Student: The target is bacterial 3-dehydroquinate dehydratase.

Target sequence: MNNNKLLIINGPGLSDLSNLNEMGYGHLTLDMVRKKCAETCEIFGIKMDFRQTDDETELSRFLIEGIEDFDALIINPVGYSHAPSIDFAIYSSAIKMITQQNKPVIEVHISNIFQQDVENTKPIQVPGGEVGFVSGLGIHSYDLAIRAVNKKLSKN

Starting minibinder: DKAVKELVDFLLSKGMITEKMVKEGHLVIINLFPEEDDLIIEVPLNGKKKSKVKGLDKFKEFLEN

Tutor: All structures and effects on binding here are computed rather than measured, and reflect how a structure prediction model judges the interface.

Student: What do the binder changes I41L and F62L do in the first trial?

Tutor: They rank about level with the start, which remains the parent sequence. Binder position 41 has no steady target contact either way. Binder Phe62 lies against the target's Leu144, Arg147, Ala148 and Lys151; the smaller leucine loses Ala148 but adds a backbone hydrogen bond to Arg147.

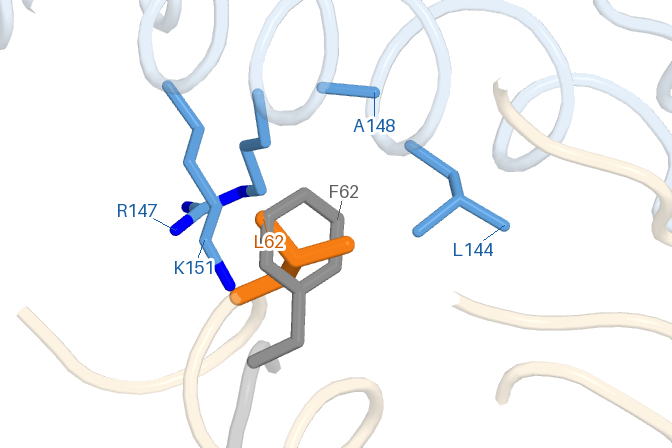
F62L is shown with the old side chain in gray, the new one in orange, and target Leu144, Arg147, Ala148 and Lys151 in blue. Here and below, any dashes link polar atoms that lie close in one sampled model; only those that persist from model to model count as bonds in the text.

Student: What about F33Y with F59D?

Tutor: That pair ranks far lower. In the parent sequence, Phe33 touches target Glu130 and Ala148, and Phe59 meets target Leu144. The variant cannot be placed reliably. A charged aspartate beside a leucine is plausibly costly, but the tyrosine may also matter.

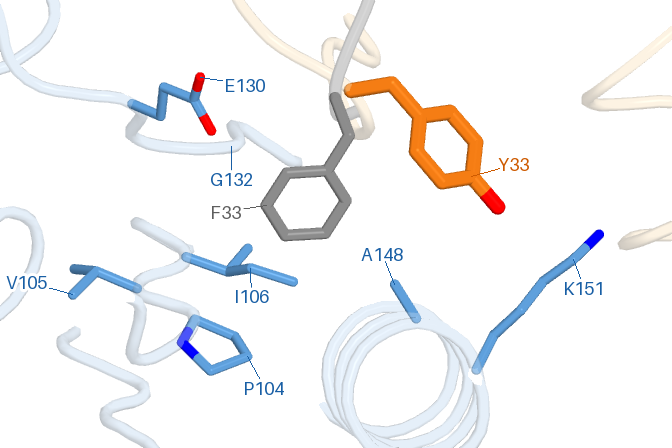
F33Y is shown with nearby target residues, including Ile106, Glu130 and Ala148.

Student: And N31Y with L63Q?

Tutor: It comes out far behind in the prediction. Binder Asn31 normally shares a backbone hydrogen bond with target Phe133, while binder Leu63 rests against target Leu144. Polar glutamine may suit that greasy spot poorly, though the variant has no trustworthy pose to check.

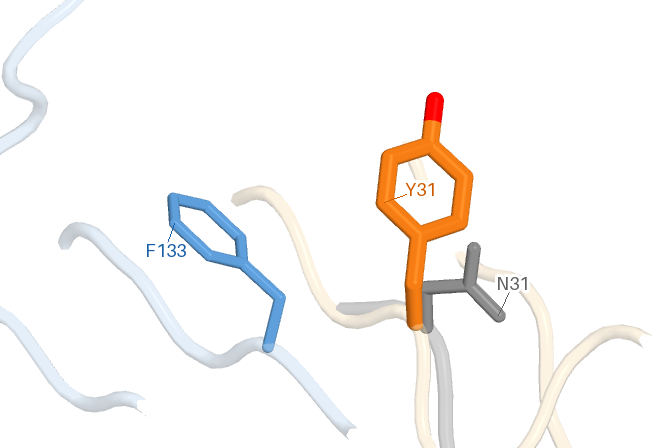
N31Y is shown beside target Phe133.

Student: How do M16S and I29F fare?

Tutor: They rank far lower. The parent's Met16 touches target His140, and its Ile29 lies against target Phe133 while pairing backbones with target Ser135. The new arrangement is uncertain. Serine may be too short to reach, or the bulky ring may disturb the strand pairing.

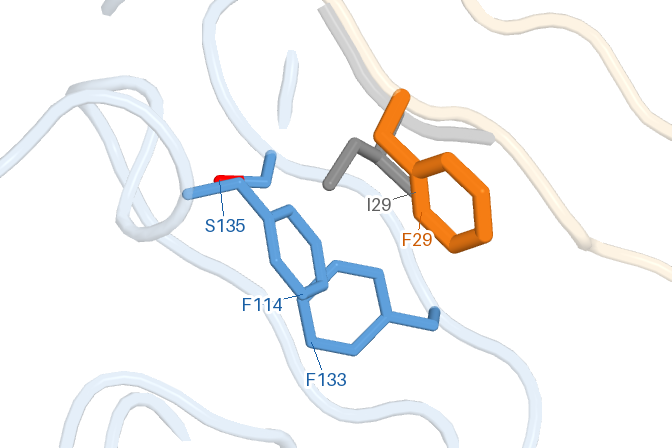
I29F is shown with target Phe114, Phe133 and Ser135.

Student: What happens with L27E and F62L?

Tutor: This variant comes out ahead and becomes the parent sequence. In the binder's first strand, Glu27 keeps leucine's contacts with target Asn112 and Gln115, adding a hydrogen bond to the former and a backbone hydrogen bond to the latter. Binder Leu62 retains phenylalanine's neighbours and adds a backbone hydrogen bond to target Arg147. Glutamate seems a better partner for those polar amides, and F62L with I41L makes little difference, but no trial isolates L27E.

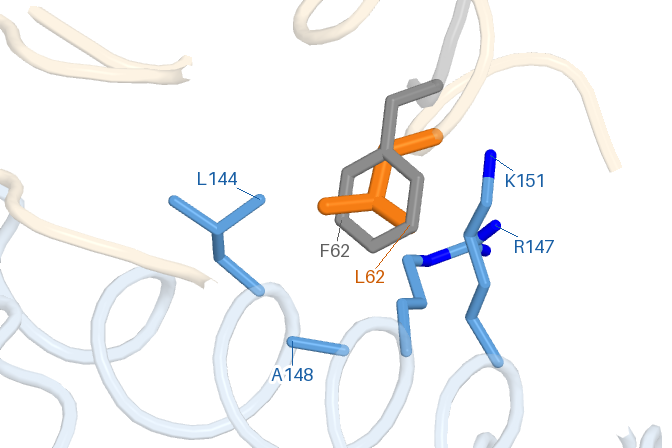
F62L is shown against target Leu144, Arg147, Ala148 and Lys151.

Student: Where do H26T and V28T land?

Tutor: Far behind the new parent sequence. Binder His26 leans on target Tyr25 and hydrogen-bonds to it, whereas the shorter threonine only grazes it. Binder Thr28 still meets target Leu137, but brings a hydroxyl where valine is purely nonpolar. Binder Leu11 also loses its contact with that leucine. Either change could be responsible.

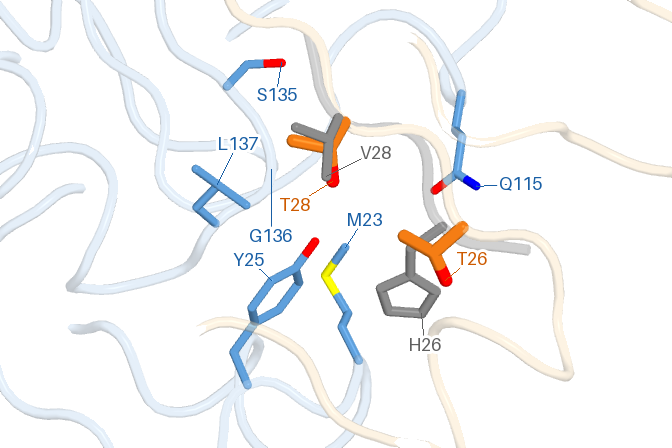
V28T and H26T are shown with target residues including Tyr25, Gln115 and Leu137.

Student: What about V28R with K58L?

Tutor: It ranks far lower. Lys58, in the binder's third helix, has no steady target contact, while binder Val28 sits against target Leu137. The variant has no dependable placement. Both threonine and arginine add polarity at position 28, so a nonpolar residue may be preferred, although neither is tested alone.

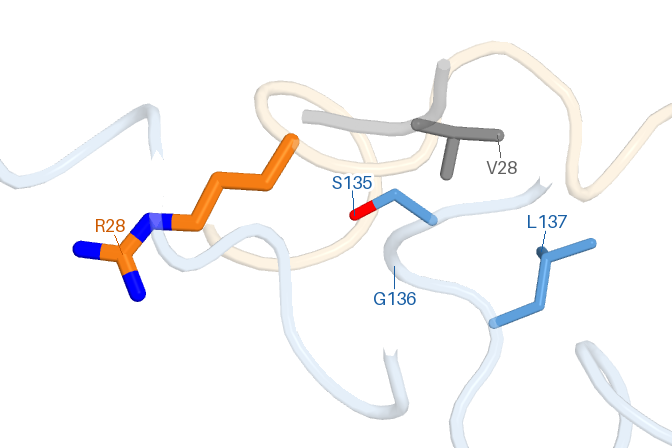
V28R is laid onto the earlier design's pose, beside target Ser135, Gly136 and Leu137.

Student: And I30S with E35K?

Tutor: The prediction puts that pair far behind. Binder Ile30 touches target Leu144, and binder Glu35 sits close to the similarly charged target Glu130. Lysine might be expected to ease that repulsion, yet the variant finds no convincing position. Perhaps losing isoleucine's hydrophobic contact outweighs any such benefit.

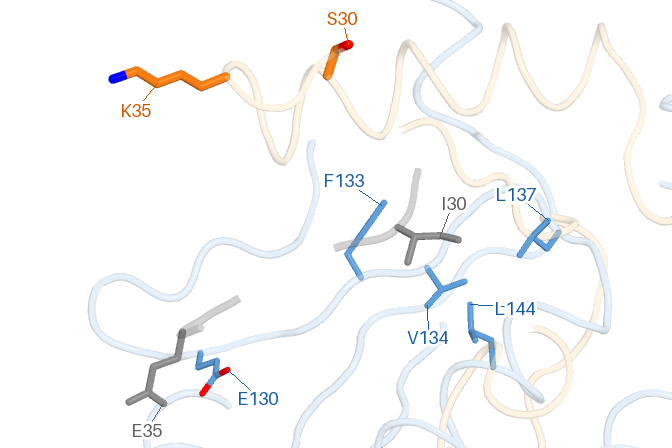
I30S and E35K are laid onto the earlier design's pose, near target residues including Glu130, Val134 and Leu144.

Student: How does the trial of L11A and L62Q go?

Tutor: It ranks far lower. Shortening Leu11 in the binder's first helix removes its contact with target Leu137. Binder Gln62 keeps the backbone hydrogen bond to target Arg147 but gives up leucine's packing along that helix. Binder His26 also lets go of target Tyr25. The surviving bond apparently cannot make up for these losses.

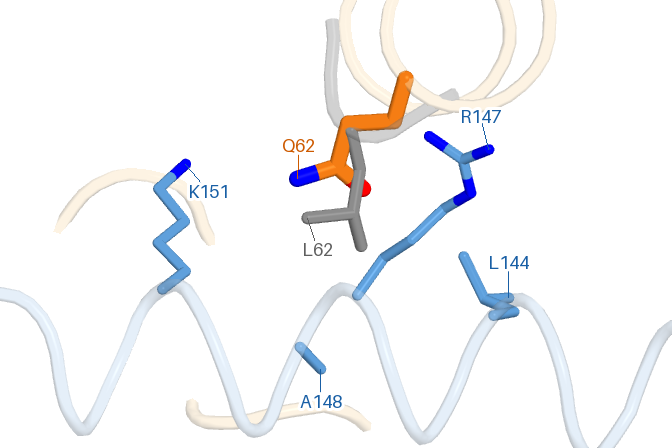
L62Q is shown with target Leu144, Arg147, Ala148 and Lys151.

Student: What do I17L and K20Q do?

Tutor: They come out behind. Binder Ile17 brushes target Leu137, while leucine there makes no steady contact. Binder position 20 only skims target Gly24 with either side chain. Binder Leu11 again loses target Leu137, so the cost may be indirect.

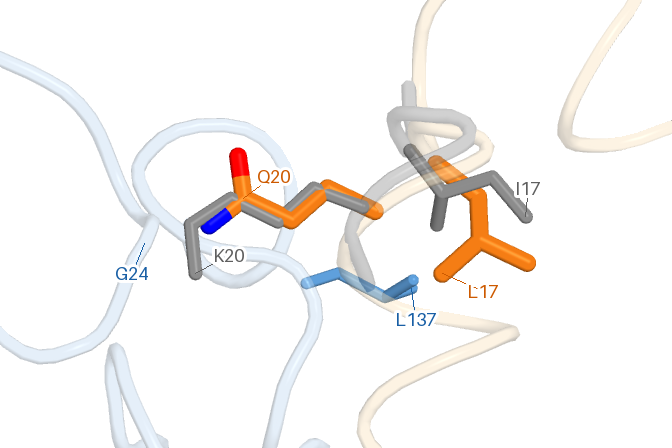
K20Q and I17L are shown with target Gly24 and Leu137.

Student: And I17W with L32G?

Tutor: That variant ranks far lower. Binder Leu32, just past the first strand, nestles among the target's Ile106, Val134, Leu144 and Ala148. Glycine gains a backbone hydrogen bond with target Gly132 but has no side chain to fill that hydrophobic patch. Binder Trp17, like isoleucine, hardly reaches the target. The missing leucine seems the likelier cause, though tryptophan could contribute.

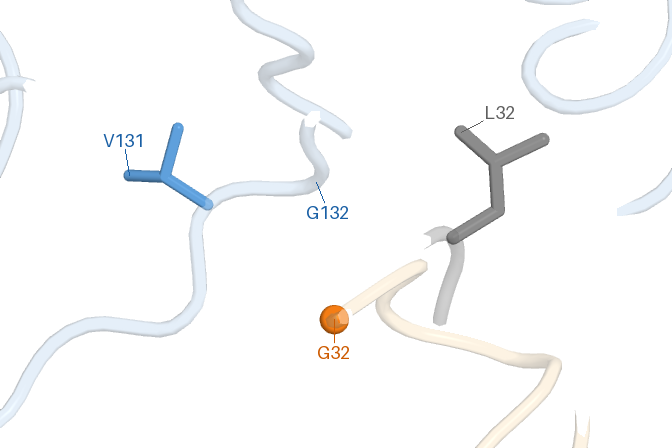
L32G is shown near target Val131 and Gly132, with the old binder laid onto the new pose.

Student: What comes of A3E and L39I?

Tutor: They rank higher, and both enter the parent sequence. Neither position steadily touches the target, before or after. Elsewhere, binder Phe33 trades target Lys151 for Ile106 and Glu130, and binder Glu36 gains a salt bridge with target Lys152. That loop may settle differently, but the contacts do not explain how the changes would cause it.

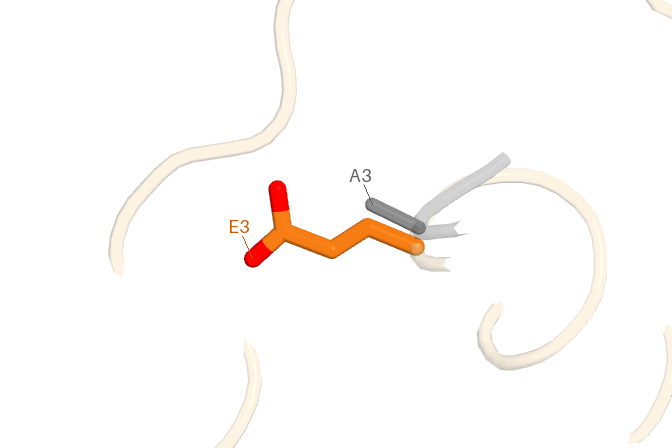
A3E is shown with no target residue close enough to draw.

Student: How about D37Q with L63F?

Tutor: The result is roughly a tie, so the parent sequence stays. Neutral glutamine loses binder Asp37's salt bridges with target Lys151 and Lys155, while binder Glu61 picks one up with target Lys151. Binder Phe63 keeps target Leu144 and reaches Arg147 too, but binder Leu62 loses some packing. Gains and losses may cancel.

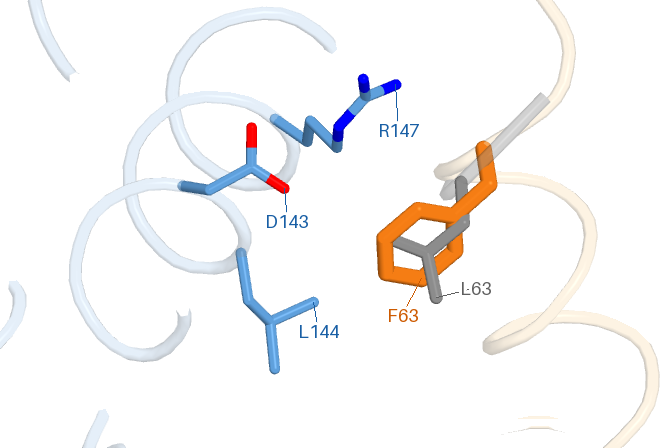
L63F is shown with target Asp143, Leu144 and Arg147.

Student: And E36P with F59I?

Tutor: They rank about the same and are not kept. Proline removes binder Glu36's salt bridge with target Lys152, and isoleucine lacks binder Phe59's contact with target Leu144. New contacts, such as binder Ile30 with target Leu137, may compensate. Position 59 apparently need not be aromatic, so any harm from F59D may come from its charge.

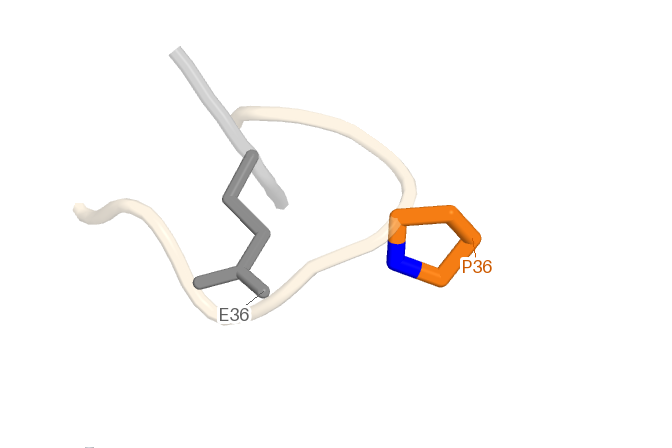
E36P is shown with the old binder laid onto the new pose and no target residue close enough to draw.

Student: What about F10Y with I40E?

Tutor: This pair comes out ahead and is carried into the parent sequence. Neither site, in the binder's first helix and second strand respectively, has steady target contact in either version. Binder Met21 gains target Gly24, binder Phe33 gains target Pro104, and binder Glu36 adds a backbone hydrogen bond to target Lys151. However, binder Leu32 loses target Ile106 and Val134, so the contacts offer no clear explanation.

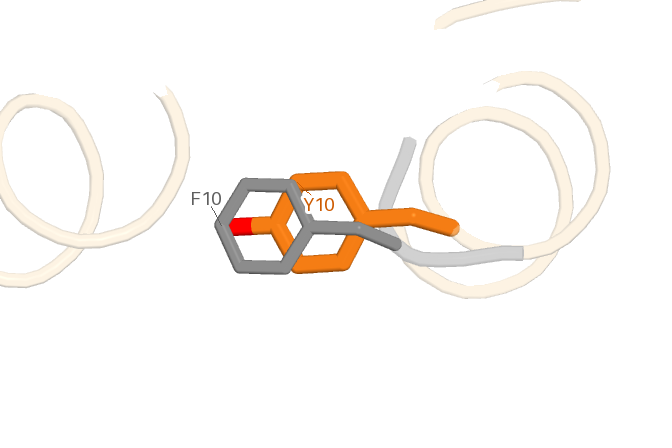
F10Y is shown with no target residue near enough to include.

Student: How do L32G and E35K fare?

Tutor: They fall far behind in the prediction. The parent's Leu32 touches target Leu144 and Ala148, while its Glu35 only grazes target Lys155. The variant's placement is unreliable. Both trials with L32G fare badly, suggesting that leucine's bulk matters, but so do both with E35K, and neither change is isolated.

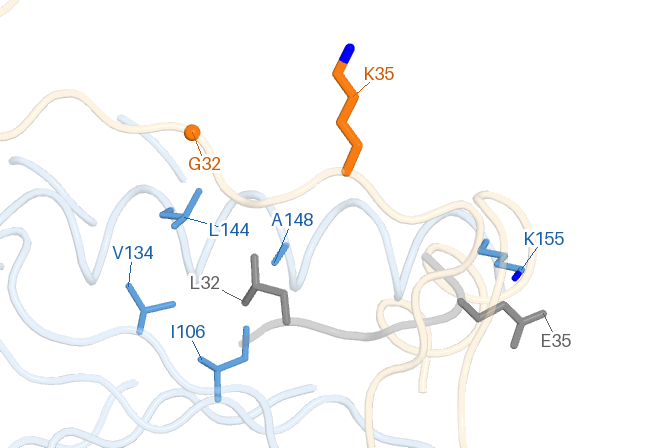
L32G and E35K are laid onto the earlier design's pose, with target Ile106, Val134, Leu144, Ala148 and Lys155.

Student: Which design ranks highest overall?

Tutor: The one carrying A3E, F10Y, L27E, L39I, I40E and F62L. It ranks far higher than the start, and its interface is confidently predicted.

Final sequence: DKEVKELVDYLLSKGMITEKMVKEGHEVIINLFPEEDDIEIEVPLNGKKKSKVKGLDKFKELLEN

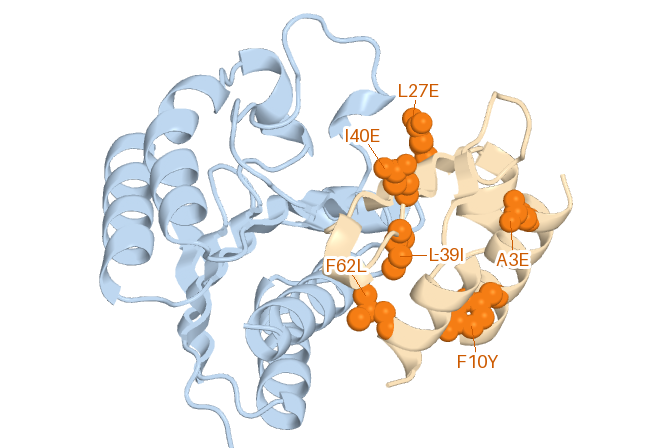
The final complex is shown with the target in pale blue, the binder in pale orange, and side chains that differ from the start as orange spheres.

Student: So what does this target want from a binder?

Tutor: The predictions favor a paired strand surrounded by hydrophobic side chains. Binder Ile29 and Asn31 bond backbone to backbone with target Ser135 and Phe133. Nonpolar binder Leu11 and Val28 cover target Leu137, while binder Ile30, Leu32, Phe59, Leu62 and Leu63 gather around target Leu144. Binder Phe33 spreads its ring over the area near target Pro104 and Ile106. Binder positions 59, 62 and 63 appear to accept either aromatic or aliphatic side chains.

At the polar spots, the favored design offers hydrogen-bonding partners: binder His26 for target Tyr25, and binder Glu27 for target Asn112 and Gln115. Individual salt bridges to the target's lysines look more dispensable, and changes away from the interface can improve the ranking.

The predictions argue against making the hydrophobic positions polar, charged or tiny, and against adding bulky rings at binder positions 29 and 31. Since every trial pairs its changes, these preferences remain inferences.